Designing an antibody against a bacterial AMMECR1 domain protein

The surface this antibody covers is a patchwork of helices, strands and loops on a bacterial AMMECR1 domain-containing protein. It mixes exposed hydrophobic side chains with charged ones and includes a proline-rich loop. Every structure and binding outcome here is computed, and none has been measured.

Target sequence: MAEAVGTGPAAYLDESQRKSLLGIARRALEGYVGAGKIPSGEEPQGKLAAPGAAFVTLTKKGRLRGCIGYTEAVAPLYKVVQECAVAAATEDPRFPPVSPMELPSLRVEISVLTPLFPIRPEEVEVGRHGLMVAQGRMRGLLLPQVPVEWGWDRETFLDQACVKAGLPPAAWRHGATLRAFTAEVFAEE

Starting antibody Fv: VH: EVQLVESGGGLVQPDGSLRLSCAVSGYTSEILLNYNWIRQTPGKGLEWVASVDGYGATDYNPSVKGRITISRDGSKNTFYLQMNSLRAEDTAVYYCAKPLNFGESLLFLVWGQGTLVTVSS VL: DIQLTQSPSSLSASVGDRVTITCRASKSNGFNLSNYLNWYQQKPGRAPKLLIYAASNLKSGVPSRFSGSGSGTHFTLTISSLQPEDFATYYCQQSFTVTLTFGQGTKVEIK

The predicted pose of the binder on its target:
């Protein structure tokens, strides 16, 4: 049961699951950067093995060092996190690849995207919700930070999600399928 | 390091068929497998051909839809381009490429060396 | 689909010259394409290599003489002082639509 603390809805992952996923990310990062191999023995259960979407962020001395994610929930969450950790370290175009000597100074942060849920346009909250708009095979996804970064209000955010899907801006007013998600963020100490 | 190696190119007659393969080595991704074929002709430069994502969904350039099929080996780090009813305009160097989803964009950071397909006239 | 037209198709330049290449998209549908517009360099016999992503951001390791600018549907790649290793073909690319498209290329040749 969720604890009635005045902070909001129940977390998607519990503390044990969050620690396990951080450990999985760290082992993948260190295995690949150090020895060129992602460990093959991870076998988590439950939500960590269910389809999921996530971002992995690496920081070094409080500054961004890499951030890569995968937004389609079609593969096991723990594998998404493994591969995003490695990609954040080695493929982020903003930075040179992480060297083995850097590993002790990196901090791992994970953003897990919640499953998509139906939402009405008036319920959308800029800065909290990401959006997925779909009609037939046309779909588009915008992350929660996008409208904040661009200074969009709620209706502009909805318009832009439709445009991302290849739809007219006002399609959300005319019955395009609208779903939302949120992100749960947790990091190594 | 991820490496992509194309194979299966060669000379083929018009209306013939050819199957290209792309082998992925170094880093074995099961999820960030959004692999693409991109071809290059002297007249048109670079042209995106097809993509397949981590769950098997495909997209095609309209210019090749119906003649060309992209697929992946579900248990191996290999993906394919099956080309049928080949025409002279399909003569090109074919690259496989692994994109990175970065921000709102798709970036092609890793490319193979290319394999030449020549459709004889 | 969004078509990309580069200008010029080719140019001849000397080492030290400032080079400007433009890329124009056929439409924007009312939005700024800069987040989706990338630039690649290709040397003969080699695969393309990413230089600039999201219109203006240099990939790590790319020399600072390269710069990108533009917004909406009009974008520019500039090489401030051409070096011998910069003689290549340059492509813009958009990833906004499912059908990914490249510009036709701009060949930069030694004069």
């Amino acid at each position: 049961m969720a604890e009635a603390v005045g902070t909001g809805p129940a977390a998607y992952l519990d503390e044990s699951q969050r620690k396990s996923l951080l450990g999985i990310a760290r082992r993948a990062l260190e295995g690949y950067v150090g020895a060129g191999k992602i460990p093959s023995g991870e076998e988590p259960q439950g939500k960590l093995a269910a389809p999921g979407a996530a971002f992995v962020t690496l920081t070094k001395k409080g500054r961004l060092r890499g951030c890569i994610g995968y937004t389609e929930a079609v593969a096991p969450l723990y594998k998404v996190v493994q591969e995003c950790a490695v990609a954040a370290a080695t493929e982020d175009p903003r930075f040179p690849p992480v060297s083995p000597m850097e590993l002790p100074s990196l901090r791992v942060e994970i953003s897990v995207l919640t499953p998509l849920f139906p939402i009405r346009p008036e319920e959308v909250e800029v800065g909290r919700h990401g959006l997925m708009v779909a009609q037939g095979r046309m779909r588009g996804l915008l992350l929660p930070q996008v409208p904040v970064e661009w200074g969009w209000d709620r209706e502009t955010f909805l318009d832009q999600a439709c445009v991302k899907a290849g739809l007219p801006p006002a399609a959300w007013r005319h019955g395009a399928t609208l779903r939302a998600f949120t992100a749960e963020v947790f990091a190594e100490e | 390091e991820v490496q992509l190696v194309e194979s299966g190119g060669g000379l083929v007659q018009p209306d013939g068929s050819l199957r290209l393969s792309c082998a992925v080595s170094g880093y074995t991704s099961e999820i960030l497998l959004n692999y693409n074929w991109i071809r290059q002709t002297p007249g048109k430069g670079l042209e995106w051909v097809a993509s397949v994502d981590g769950y098997g969904a495909t997209d095609y350039n309209p210019s090749v839809k119906g003649r060309i099929t992209i697929s992946r080996d579900g248990s191996k780090n290999t993906f394919y381009l099956q080309m049928n009813s080949l025409r002279a305009e399909d003569t090109a160097v074919y690259y496989c490429a692994k994109p990175l989803n970065f921000g709102e964009s798709l970036l092609f950071l890793v490319w193979g060396q290319g394999t030449l397909v020549t459709v004889s006239s | 689909d969004i078509q990309l037209t580069q200008s010029p198709s080719s140019l001849s330049a000397s080492v030290g010259d400032r080079v400007t290449i433009t890329c124009r998209a056929s439409k924007s549908n009312g939005f700024n394409l800069s987040n989706y517009l990338n630039w690649y360099q290709q040397k003969p016999g080699r695969a393309p290599k990413l230089l600039i992503y999201a219109a203006s951001n240099l990939k790590s390791g790319v020399p600072s003489r390269f710069s990108g600018s533009g917004s909406g549907t009009h974008f520019t790649l500039t090489i401030s002082s051409l070096q011998p290793e910069d003689f290549a073909t340059y492509y813009c690319q958009q990833s906004f639509t499912v059908t990914l498209t490249f510009g036709q290329g701009t060949k930069v040749e030694i004069k």

Numbering runs sequentially along each chain. Antibody residues are marked heavy-chain or light-chain, and the best design so far is called the parent.

At the start, heavy-chain I31 and L32 lie against target Y70 and E83, while heavy-chain E30 and K98 form salt bridges with target K79 and E91, respectively. Heavy-chain F102 and light-chain Y53, K59 and S60 gather around target P93.

Round 1 combines heavy-chain T28I/L100F/E104Y with light-chain S60N, and predicted affinity is lower. Heavy-chain F100 keeps the leucine's contacts with target I68 and E91 and adds D92 and P93. Heavy-chain Y104 packs on target V146 and hydrogen-bonds to E149, where the glutamate only grazed the surface. Light-chain N60 adds target P96, and heavy-chain I28 makes no steady contact. Light-chain Y36 loses target K164, and heavy-chain E30 comes near the like-charged target E83. These costs may outweigh the gains, but no single swap can be blamed. The parent stays.

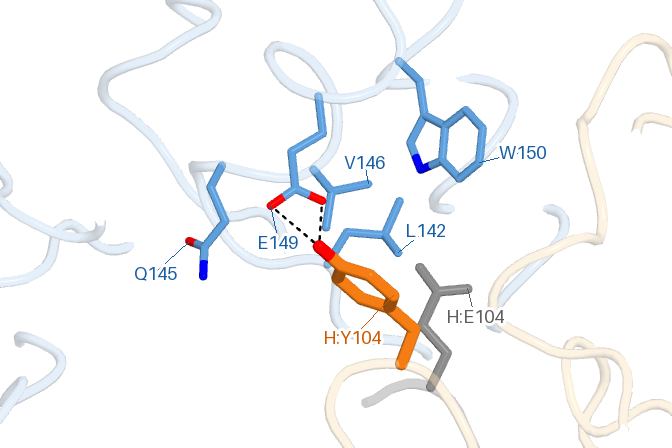
Heavy-chain E104Y near target V146 and E149, with the old side chain gray, the new one orange and target residues blue. The close-ups each come from a single predicted structure, whose polar contacts are dashed; the text follows the consensus of the predictions, so the two can differ.

Round 2 tries light-chain Y53K alone, which is predicted to be very harmful. The framework tyrosine packs on target P93, and with lysine the complex can no longer be modelled with confidence. An aromatic face suits a proline ring, whereas a flexible, charged chain probably makes a poor substitute, especially near target R94. The tyrosine is kept.

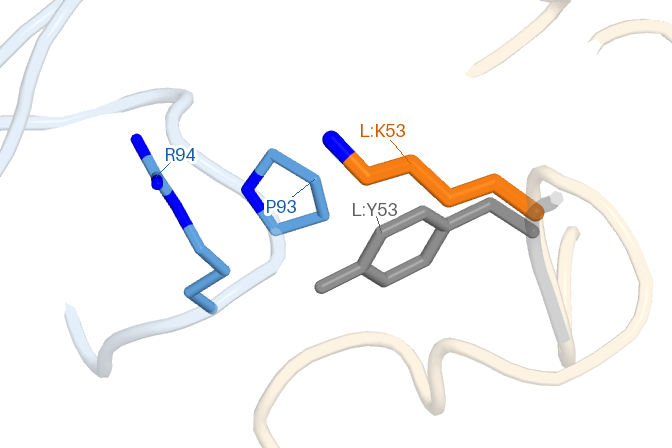
Light-chain Y53K beside target P93 and R94, with the variant laid onto the parent's pose.

In round 3, heavy-chain Y55F gives higher predicted affinity. The tyrosine packed on target V74. Phenylalanine also reaches P51, A75 and P76, and its backbone hydrogen-bonds to that of V74. Losing the hydroxyl plausibly lets the ring settle further into this nonpolar patch. This design becomes the parent.

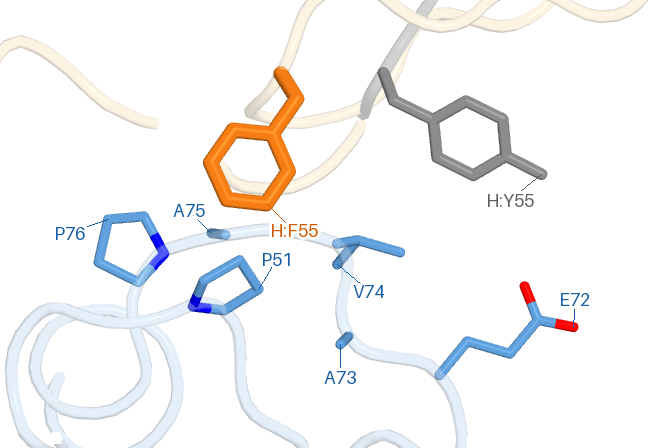
Heavy-chain Y55F among target P51, V74, A75 and P76.

Round 4 tests heavy-chain G26W, and predicted affinity is essentially unchanged. Glycine only brushed target Y32 and G36, while tryptophan packs on Y32 and I38. However, heavy-chain Y27 loses its own contact with Y32, so one ring seems simply to take over from another. The swap is not kept.

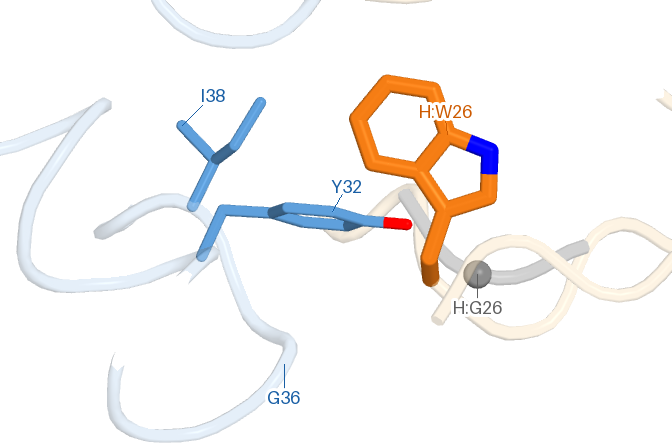
Heavy-chain G26W beside target Y32, G36 and I38.

Round 5 brings heavy-chain G26P/T28V/F55L and light-chain F31H, a set predicted to be harmless. Heavy-chain P26 sits as loosely as the glycine did. Heavy-chain V28 gives up the threonine's packing on target K37 and its hydrogen bond to the I38 backbone, and heavy-chain L55 retains only target V74. Light-chain H31 moves from target Q160 and V163 to G166 as the pose shifts. The contacts do not explain why these losses cost so little. The parent stands.

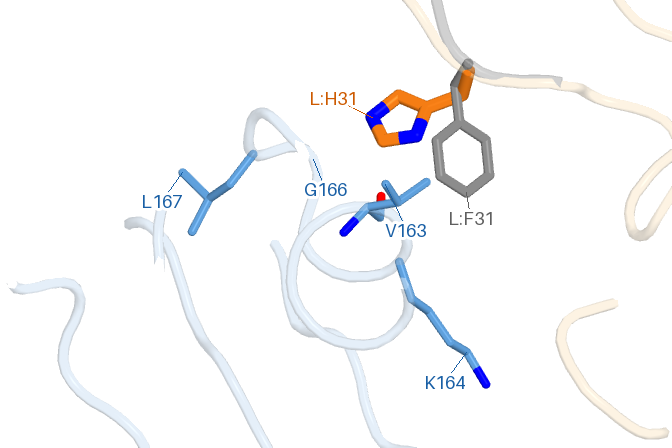
Light-chain F31H near target V163 and G166, with the old binder laid onto the new pose.

Round 6 pairs heavy-chain L109Y with light-chain N35Y, and predicted affinity comes out lower. Heavy-chain Y109 adds a hydrogen bond to target E91, on which the leucine already packed. Light-chain Y35 turns a glancing contact with target W150 into packing and hydrogen-bonds to E149. Yet heavy-chain Y27 loses target I38, heavy-chain F102 loses target I68, and light-chain K59 loses target P93. The bulkier rings may disturb existing packing, and both are dropped.

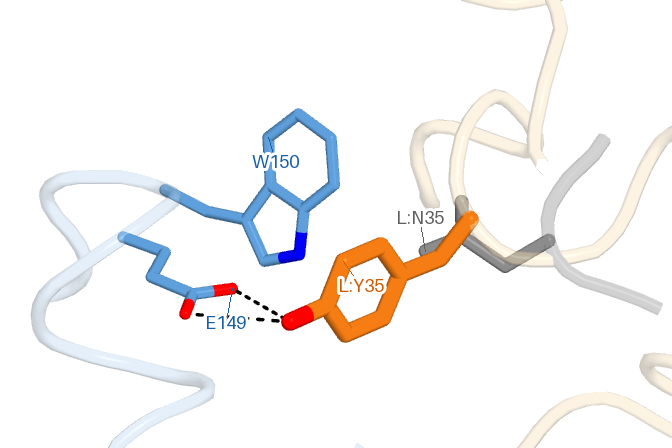
Light-chain N35Y beside target E149 and W150.

Heavy-chain F102P, in round 7, is predicted to be harmful. Phenylalanine packs on target I68, P93 and R94, whereas proline leaves them all and merely skims Y70. The pose shifts, with gains and losses elsewhere. Proline probably lacks the reach to span this site, and it may also reshape the binding loop. Phenylalanine stays.

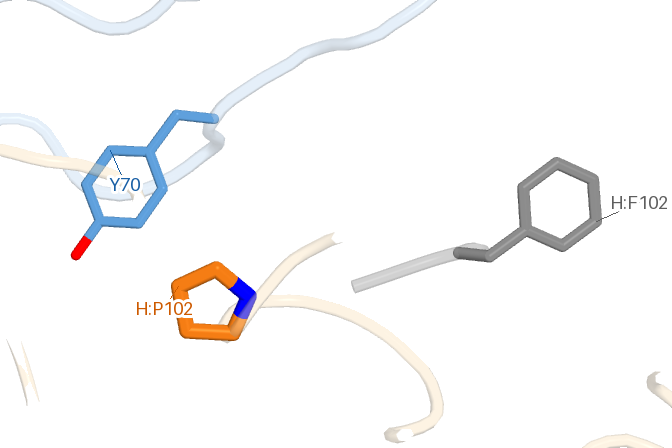
Heavy-chain F102P near target Y70, with the old binder laid onto the new pose.

Round 8 joins heavy-chain I31V/G56D to light-chain S34T/F96R, and predicted affinity is higher. Where heavy-chain I31 rested on target K79, the shorter valine packs on Q82 and E83, and heavy-chain L33 picks up K79. Light-chain R96 gives up the phenylalanine's packing on target V163 and K164, staying only loosely near K164 and G166. Heavy-chain 56 and light-chain 34 make no steady contact before or after. A better fit along the target helix is possible, but no swap is isolated. All four pass into the new parent.

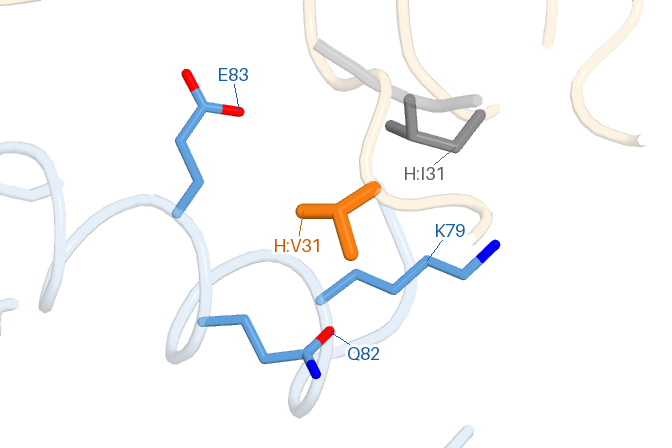
Heavy-chain I31V against target K79, Q82 and E83.

With heavy-chain D53N/E104D and light-chain G30N/K59Y in round 9, predicted affinity holds level. Heavy-chain N53 packs on target V74 as the aspartate did. Heavy-chain D104 preserves the glutamate's salt bridge to target K164 and adds packing there. Light-chain Y59 takes over the lysine's contact with target P93, and light-chain 30 remains without a steady partner. Light-chain R96 gains a hydrogen bond to the target K164 backbone, but the interface is largely conserved. Nothing is carried forward.

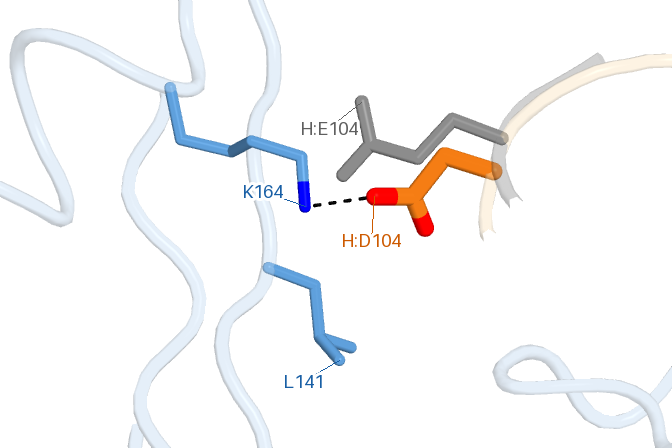
Heavy-chain E104D beside target L141 and K164.

For round 10, heavy-chain L33Y and light-chain Y36L are together predicted to be harmful. Heavy-chain L33 nestles among target Y70, A75, K79, V80 and E83, and tyrosine keeps only Y70 and E83. Heavy-chain F55 also loses its backbone hydrogen bond to target V74, and light-chain L36 loses the tyrosine's faint touch on target K164. A ring too large for the leucine's niche is a likely cause, though either swap could contribute. The parent is retained.

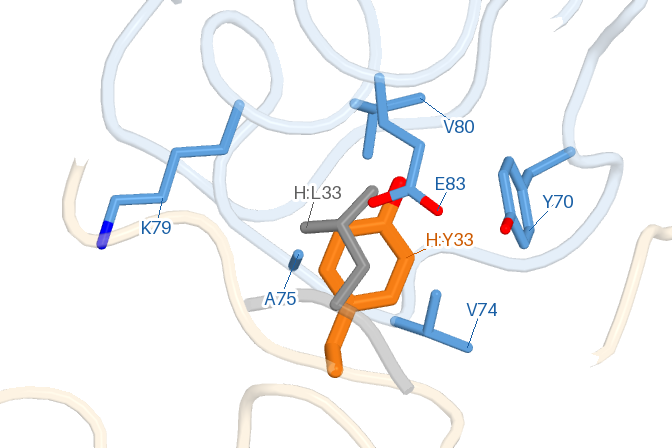
Heavy-chain L33Y among target Y70, A75, K79, V80 and E83.

Round 11 takes just heavy-chain E104D and light-chain K59Y, and the pair is predicted to be harmless. Again the shorter acid keeps the salt bridge to target K164, and tyrosine replaces lysine against target P93. Each new side chain appears to do the old one's job, and neither is adopted.

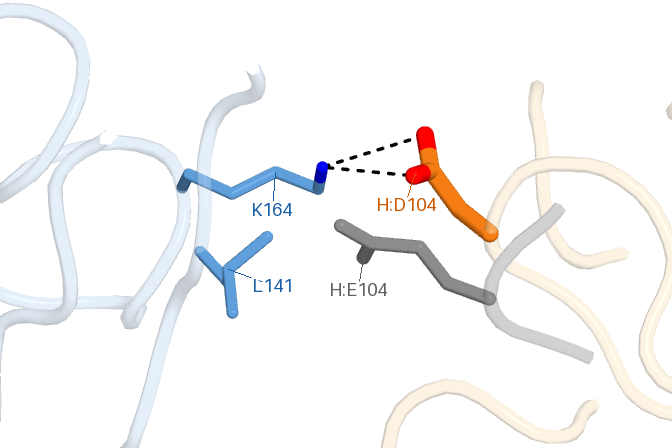
The heavy-chain E104D swap next to target L141 and K164.

Round 12 introduces heavy-chain P99A/G103Q, which is predicted to be helpful. Neither position had a steady target contact, and afterwards only the glutamine lightly brushes target R94 and K164. The pose shifts, however. Heavy-chain E30 regains its salt bridge to target K79 and its backbone hydrogen bond to E83, and heavy-chain Y27 packs on target V86, while heavy-chain V31 and L33 lose target Q82 and A75, respectively. Replacing proline and glycine changes which backbone shapes a loop favors, so the benefit may be indirect. This becomes the parent.

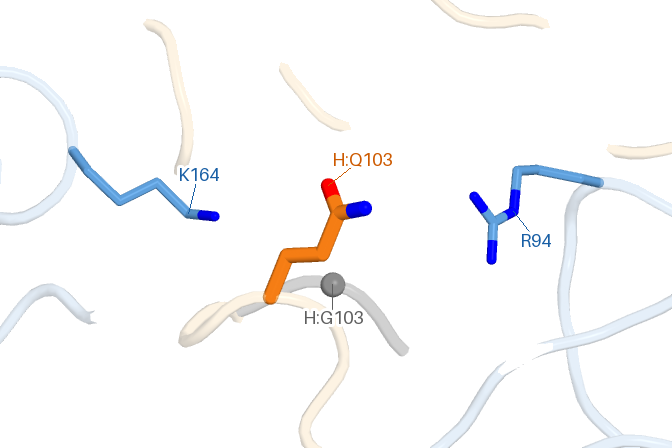
Heavy-chain G103Q near target R94 and K164.

In round 13, heavy-chain D59E leaves predicted affinity about the same. Aspartate only just reaches target R137, and glutamate makes no steady contact, so a longer acid does not secure a salt bridge here. The aspartate stays.

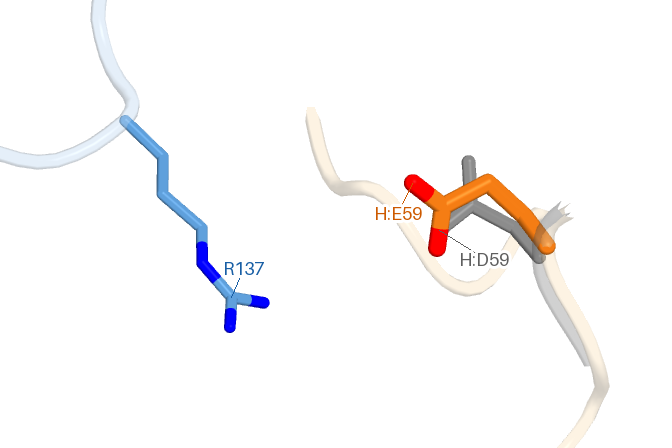
Heavy-chain D59E near target R137.

Round 14 makes heavy-chain Y27D/S29T/E104L/L109V, and predicted affinity is lower. On the heavy chain, D27 abandons the tyrosine's packing on target Y32, I38 and V86, and V109 loses the leucine's contact with target E91. Heavy-chain T29 and L104, replacing residues with only slight contact, pack on target E83 and K164, respectively. The lost hydrophobic packing probably outweighs these gains, although the swaps cannot be separated. All are discarded.

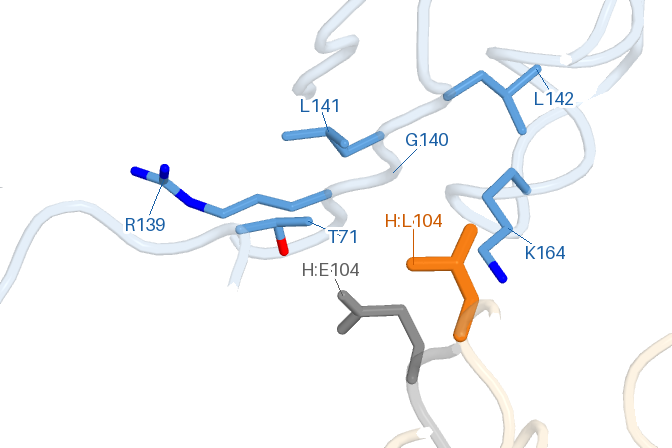
Heavy-chain E104L near target T71, R139, G140 and K164.

The best design is the round 12 parent, with heavy-chain I31V/Y55F/G56D/P99A/G103Q and light-chain S34T/F96R. Its interface is modelled with confidence, and its predicted affinity is far higher than at the start.

Final antibody Fv: VH: EVQLVESGGGLVQPDGSLRLSCAVSGYTSEVLLNYNWIRQTPGKGLEWVASVDGFDATDYNPSVKGRITISRDGSKNTFYLQMNSLRAEDTAVYYCAKALNFQESLLFLVWGQGTLVTVSS VL: DIQLTQSPSSLSASVGDRVTITCRASKSNGFNLTNYLNWYQQKPGRAPKLLIYAASNLKSGVPSRFSGSGSGTHFTLTISSLQPEDFATYYCQQSRTVTLTFGQGTKVEIK

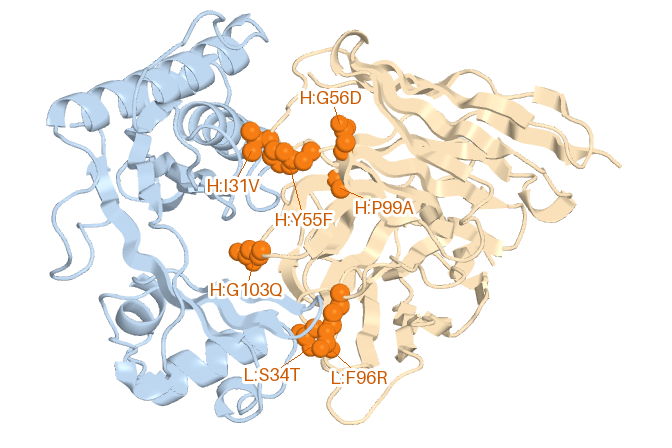
The whole final complex, with the target pale blue, the binder pale orange and side chains that differ from the start as orange spheres.

For this target, the predictions favor aromatic rings around target P93, supplied by light-chain Y53 and heavy-chain F102. They favor compact aliphatic side chains at heavy-chain 31 to 33, against target Y70 and the helix bearing K79 and E83. Target V74 and A75 suit phenylalanine over tyrosine at heavy-chain 55, and target Y32, I38 and V86 appear to suit the ring of heavy-chain Y27. The best model also keeps heavy-chain E30 paired with target K79 and heavy-chain K98 with target E91, and has alanine and glutamine at heavy-chain 99 and 103.

The clearest swaps to avoid are lysine at light-chain 53 and proline at heavy-chain 102. Tyrosine at heavy-chain 33 or 109 and aspartate at heavy-chain 27 are suspect, though tested only alongside other swaps. Added bulk brings no predicted benefit here when its new contacts come at the expense of existing packing.